Antibody Substitutions Against a Bacterial DUF86 Protein

The target is a bacterial DUF86 domain-containing protein: MPIKKQVVQEKLVKIRNMMDRIENMDFTEEEFGEDLDIQDLLVFRLEQATEAAIDIATHIISAKKLPRPENLKGLFEVLGEGKILTGETAEAMIKAVGFRNIAVHEYDDVKFDIKRVYGDYKDDVRDLKRFCAEVVEILEKE

The starting antibody Fv has heavy (H:) and light (L:) chains, each numbered sequentially, while target residues carry no prefix: VH: EVQLVESGGGLVQPGGSLRLSCAASGYTISGYLMHWVRQAPGKGLEWIGGIYASTGGAIFSPKFKGRFTISADTSKNTAYLQMNSLRAEDTAVYYCARDRLLIILDYWGQGTLVTVSS VL: DIQMTQSPSSLSASVGDRVTITCRASSSIFDSFLHWYQQKPGKAPKLLIYSASKLYSGVPSRFSGSRSGTDFTLTISSLQPEDFATYYCQQGESGVTFGQGTKVEIK

This is the structural model for those sequences.
Amino acid sequence: MPIKKQVVQEKLVKIRNMMDRIENMDFTEEEFGEDLDIQDLLVFRLEQATEAAIDIATHIISAKKLPRPENLKGLFEVLGEGKILTGETAEAMIKAVGFRNIAVHEYDDVKFDIKRVYGDYKDDVRDLKRFCAEVVEILEKE
Amino acid sequence: EVQLVESGGGLVQPGGSLRLSCAASGYTISGYLMHWVRQAPGKGLEWIGGIYASTGGAIFSPKFKGRFTISADTSKNTAYLQMNSLRAEDTAVYYCARDRLLIILDYWGQGTLVTVSS
Amino acid sequence: DIQMTQSPSSLSASVGDRVTITCRASSSIFDSFLHWYQQKPGKAPKLLIYSASKLYSGVPSRFSGSRSGTDFTLTISSLQPEDFATYYCQQGESGVTFGQGTKVEIK
């Protein structure tokens, strides 16, 4: 079953759009810590990009008839074990799912660590860009 | 054979508006991103933005957001660049280009000249 | 956005010469987002090299691309009469930006 390039490309555009919007945000660490709207926008944009990445991974697994995982982290474990993604990228995307799960279920919880979001988001953006680059390589081979 | 043909360029006064068209043939635009890139006389290339025709999803250079919009009509296999509040510095040849994959511009039109002058 | 600084801005060369053009990125970028184009006077650009080093279909093998750190290089191994043109690099990782161009002229 072939990968549907149109489906994947739509999701890549969404990831790119969210990453561009994050990169166009202009704030200091102090502003981020004090402005709940900035916090909400950054978390939302990271979550939306991760959702699009999850959709791509789900599609690839289905199209290649790979083992169906029990949870969203399993999508990227399967792709990493199958050498469809590099280990570095698979591991980074597993972390992104973990963040997304916490953001979706516990954003208002005292356990949610907004300081960690500020510390990590630039690396998270770079990891998502590497994911996109590897997906483009997959589409080129199809 | 893939071909892109821009049209709609011409002379326009500052503050005016103009709509450029990019008619595609040899493929269906709904499967690809389409980008607009301009080149002022004697200058380099400058990216404006792009659109995924099937969904209307767009990405833009912040420089042009608000004055320029990009749209597509899949039934006509055509993309559009709407330019408003034109200035002298918008004088350029405007190209459309097909995105093979995210931001690899594999086919270009021959361009249409827009001149913004009193 | 990532800026691309292209060098040299122009060069003169003879048919048969080896030509090297460099684009330096202002920060690290992935190969998949770096591309090279050729533009002749009065014509649209044409894709030559994509993803830093992959030769586009129909492009002669005398063209090649490589990277060292933040420096990306386009090489023409033996310049032909049809290669006199302006060359641009383009990144698509953070925004979309082109180098300023390198004009290759006949000596």

Every structure and binding outcome here is computed, and none is measured.

What does H:Leu101Arg + L:Phe33Gln do to the starting design? Predicted affinity decreases sharply. In the parent sequence, H:Leu101 in CDR-H3 rests against Val136, Leu139 and Glu140, and L:Phe33 in CDR-L1 covers Ala133. The variant cannot be placed reliably on the target. Polar side chains probably suit this largely nonpolar patch poorly, though neither substitution can be blamed alone.

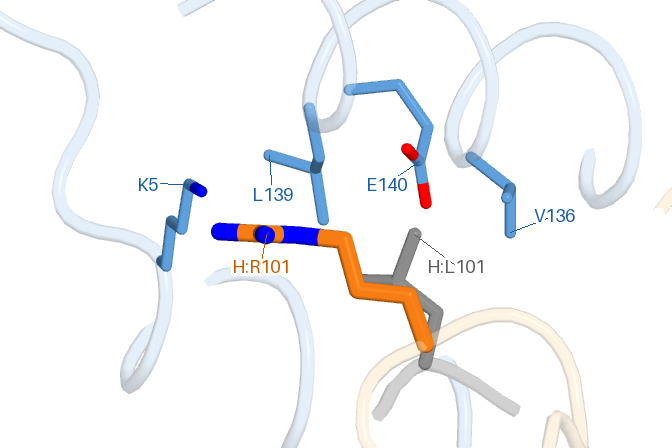
H:Leu101Arg is overlaid on the earlier pose near Lys5, Val136, Leu139 and Glu140, with the old side chain gray, the new one orange and target residues blue. Here and below, any dashes link polar atoms that lie close in one sampled model; the description keeps to bonds found in a majority of the models.

How does H:Ala58Thr, in CDR-H2, compare? Predicted affinity is essentially unchanged. Alanine grazes Asn17, whereas threonine forms a backbone hydrogen bond with it. Small packing shifts elsewhere bring no net benefit, and the parent sequence stays.

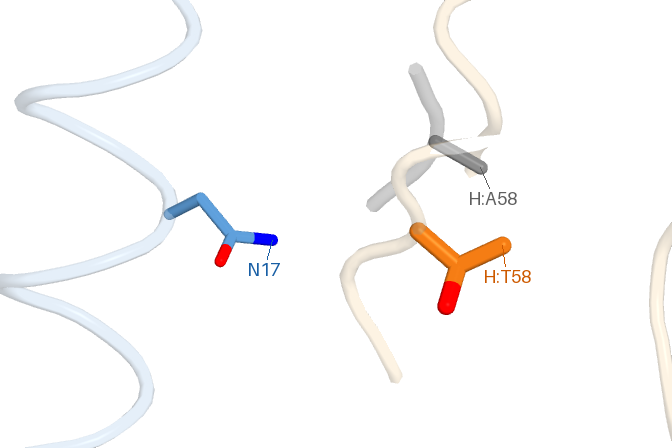
H:Ala58Thr is shown beside Asn17.

What follows from L:Gly95Trp, in CDR-L3? It is predicted to destabilize the complex and is dropped. Tryptophan keeps glycine's backbone hydrogen bond to Arg16 and adds packing against Asn24. The contacts do not explain the decline, but the loop may need glycine's flexibility or small size.

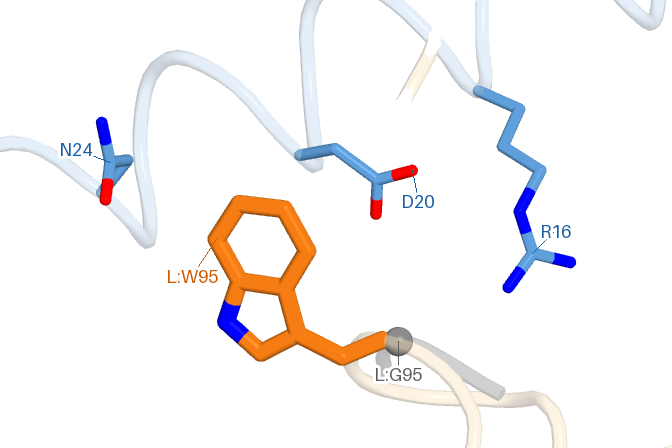
L:Gly95Trp is shown with Arg16, Asp20 and Asn24.

Does H:Ser30His, in CDR-H1, alter binding? The variant is predicted to bind about as well as the parent sequence, which is retained. Neither serine nor histidine touches the target consistently, so the ring seems to have little to act on.

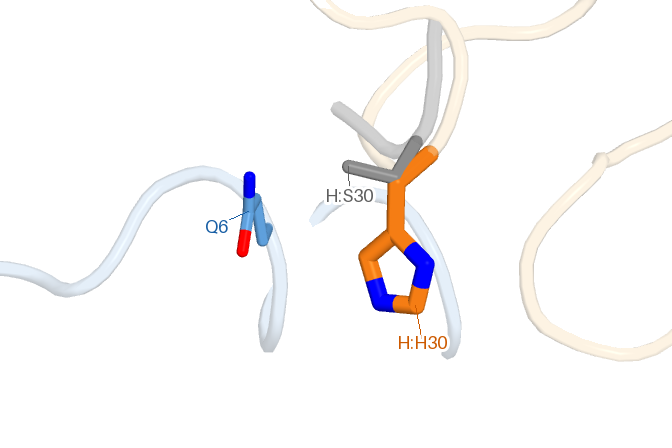
H:Ser30His is shown near Gln6.

What happens with H:Tyr52Leu, in CDR-H2? Predicted affinity increases, and this variant becomes the parent sequence. Both residues lie against Glu10, and H:Leu102 now packs against Val136. That contact also appears in variants that bring no gain, so a likelier reason is that compact leucine fits the helix surface more easily than an aromatic ring.

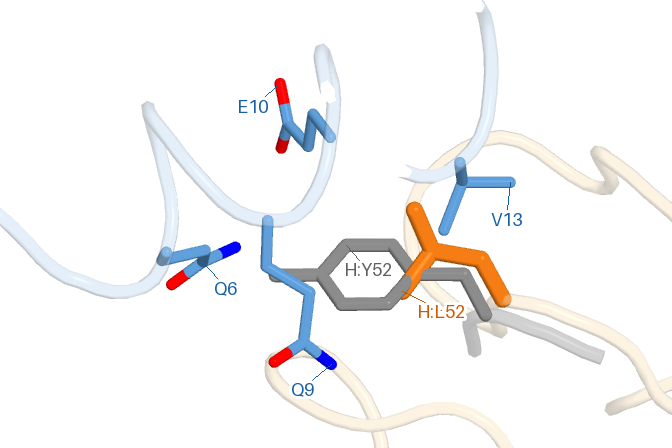
H:Tyr52Leu is shown with Gln6, Gln9, Glu10 and Val13.

With H:Leu52 in place, what is the effect of L:Gly92Ala, in CDR-L3? It is predicted to stabilize the complex and is carried forward. The backbone hydrogen bond to Arg16 persists and L:Phe33 gains packing against Lys129, while contacts elsewhere with Lys5, Leu12 and Ala133 lapse. Alanine allows fewer backbone conformations than glycine, so it may steady the loop against Arg16.

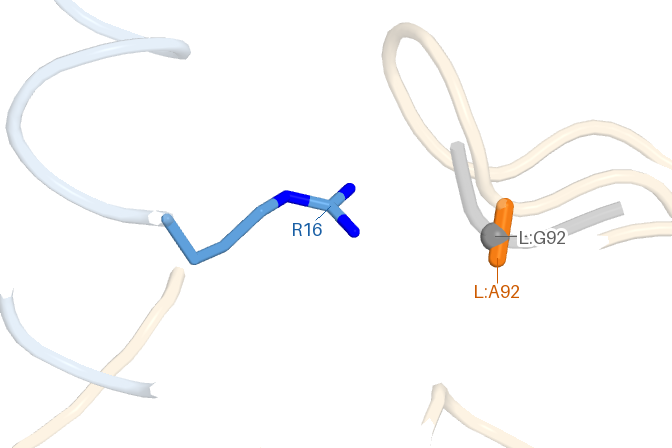
L:Gly92Ala is shown beside Arg16.

How does L:Ser28Leu + L:Ser94Gly fare? This variant is predicted to bind worse, so both serines stay. L:Ser28 in CDR-L1 hydrogen-bonds to Arg126, and L:Ser94 in CDR-L3 to Glu23. Their replacements lack hydroxyls and only brush those partners. The lost bonds plausibly account for the decline, although their shares cannot be separated.

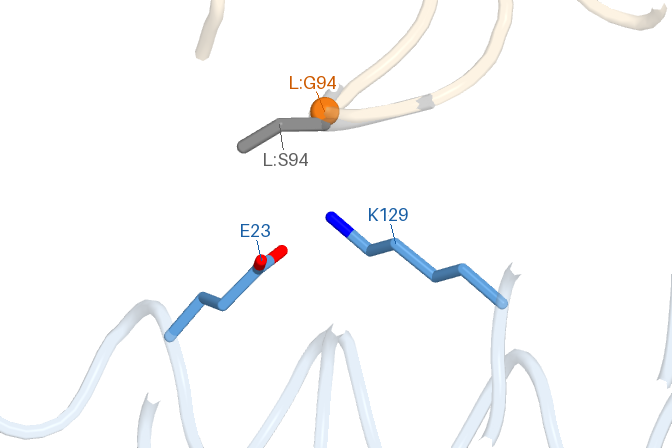
L:Ser94Gly is shown with Glu23 and Lys129.

What about H:Ser30Leu? Predicted affinity holds level, and the substitution is not kept. Serine and leucine each make only glancing contact with Gln6. Together with the histidine result, this suggests a tolerant position at the edge of the interface.

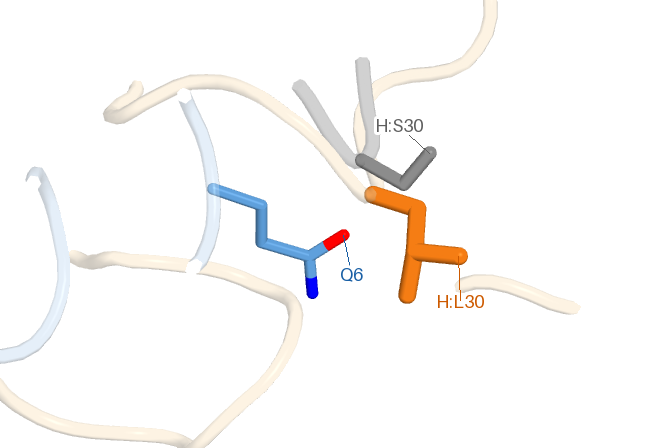
H:Ser30Leu is shown near Gln6.

Does L:Ala92Ile change the picture? It is predicted to leave stability much the same, and alanine remains. The backbone bond to Arg16 survives. Elsewhere, CDR-H3 gains hydrogen bonds to Gln9, but H:Arg100 approaches the like-charged Lys5 and some packing is lost. Isoleucine also restricts the backbone, so it may offer what alanine does, with no profit from its bulk.

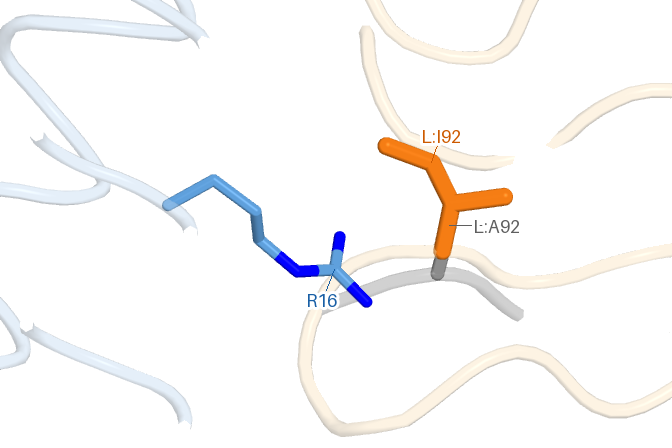
L:Ala92Ile is shown beside Arg16.

What comes of H:Thr55Asn + L:Tyr56Gln? Predicted affinity barely moves, and the parent sequence stands. In CDR-H2, threonine packs against Glu10, which asparagine only skims. Neither residue at L:56, in CDR-L2, has a lasting target contact. New hydrogen bonds from H:Arg100 to Lys5 and from L:Ser32 to Glu137 yield no overall gain.

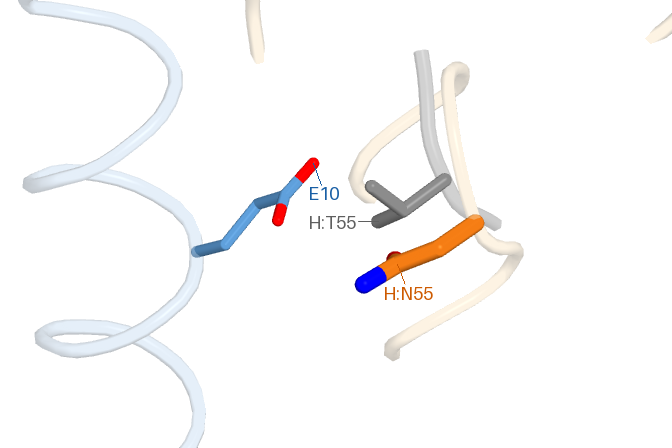
H:Thr55Asn is shown beside Glu10.

How does the complex respond to H:Leu102Phe + L:Tyr50Val? Its predicted stability is about the same, so neither substitution is adopted. H:Leu102 in CDR-H3 contacts Val136, while phenylalanine also reaches Leu12, Arg16 and Cys132 and forms a backbone hydrogen bond with Gln9. Framework position L:50 hardly meets Glu140 with either side chain. Lost packing by H:Leu52 on Val13 and H:Leu101 on Gln9 may offset the additions, so a longer contact list need not mean higher predicted affinity.

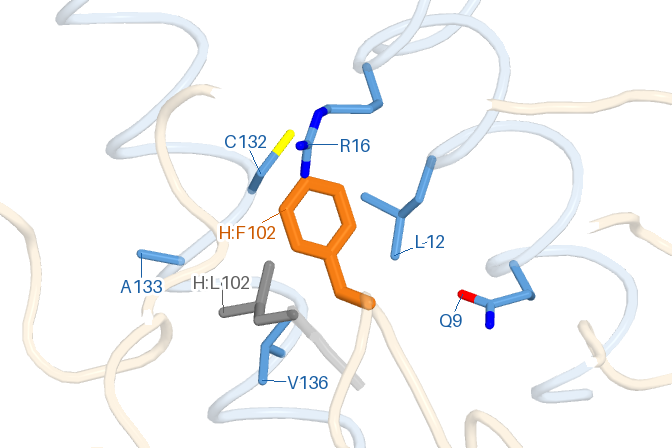
H:Leu102Phe is shown with Gln9, Leu12, Arg16, Cys132, Ala133 and Val136.

What does the reversion H:Leu52Tyr do? Predicted affinity decreases, and leucine is retained. Here leucine packs against Glu10 and Val13. Tyrosine keeps Glu10 and hydrogen-bonds to the backbone of Gln6, but gives up Val13. The preference for leucine thus holds with either glycine or alanine at L:92, supporting the idea that nonpolar fit matters more here than an added hydrogen bond.

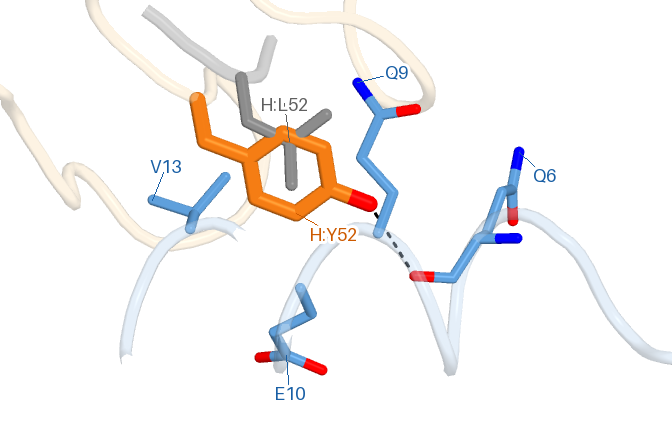
H:Leu52Tyr is shown with Gln6, Gln9, Glu10 and Val13.

What is the result of H:Thr55Asn + L:Glu93Tyr? The variant is predicted to bind better, and both substitutions enter the parent sequence. Asparagine again loosens contact with Glu10. In CDR-L3, tyrosine preserves glutamate's packing and backbone hydrogen bond with Lys129, and adds a hydrogen bond to Arg126. Its ring can lie along lysine's hydrocarbon chain while its hydroxyl reaches arginine. Since H:Thr55Asn earlier appeared in a neutral pair, tyrosine is the likelier contributor, but neither is tested alone.

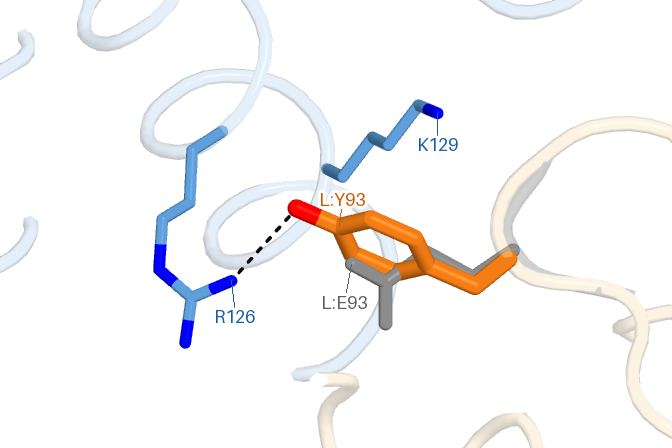
L:Glu93Tyr is shown with Arg126 and Lys129.

Where does H:Leu33Lys + H:Ser54Met lead? It is predicted to destabilize the complex greatly and is discarded. H:Leu33 in CDR-H1 packs against Gln9 and Val13, whereas lysine leaves both for a salt bridge with Asp20. H:Ser54 in CDR-H2 rests on Gln6, but methionine finds no steady partner. Contacts from H:Leu52, H:Leu101 and L:Ser28 also disappear. The salt bridge apparently cannot repay this wider disruption, which may stem from either substitution or both.

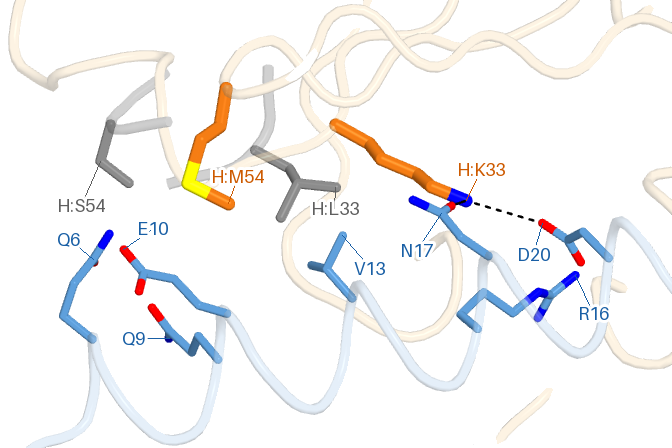
H:Leu33Lys + H:Ser54Met is shown with Gln6, Gln9, Glu10, Val13, Arg16, Asn17 and Asp20.

The best design carries H:Tyr52Leu + H:Thr55Asn + L:Gly92Ala + L:Glu93Tyr and is predicted to bind far better than the start, with a confidently modelled interface: VH: EVQLVESGGGLVQPGGSLRLSCAASGYTISGYLMHWVRQAPGKGLEWIGGILASNGGAIFSPKFKGRFTISADTSKNTAYLQMNSLRAEDTAVYYCARDRLLIILDYWGQGTLVTVSS VL: DIQMTQSPSSLSASVGDRVTITCRASSSIFDSFLHWYQQKPGKAPKLLIYSASKLYSGVPSRFSGSRSGTDFTLTISSLQPEDFATYYCQQAYSGVTFGQGTKVEIK

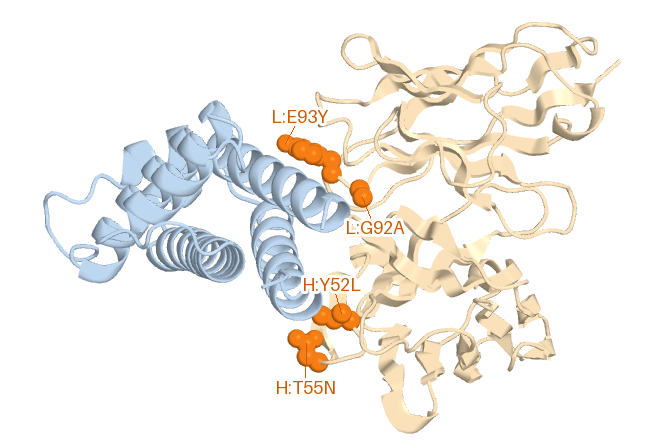
The final complex is shown with the target pale blue, the binder pale orange and the side chains that differ from the start as orange spheres.

Against this helical surface, the predictions favor a nonpolar center: leucines at H:33 and H:52 over Gln9 and Val13, leucines at H:101 and H:102 around Val136, and L:Phe33 over Ala133. Aromatic side chains at L:30 and L:93 lie along the basic stretch around Arg126 and Lys129.

Polar contacts complete the modelled interface. Serines at L:28 and L:94 bond to Arg126 and Glu23, while H:Arg100 and L:Lys54 supply positive charge to the acidic patch of Glu137 and Glu140. For the backbone bonds to Arg16, the predictions favor alanine over glycine at L:92, with isoleucine tolerated, and glycine at L:95.

They disfavor tyrosine at H:52, tryptophan at L:95 and, judging from paired substitutions, removing both serine hydroxyls or putting charged or polar side chains into the nonpolar center.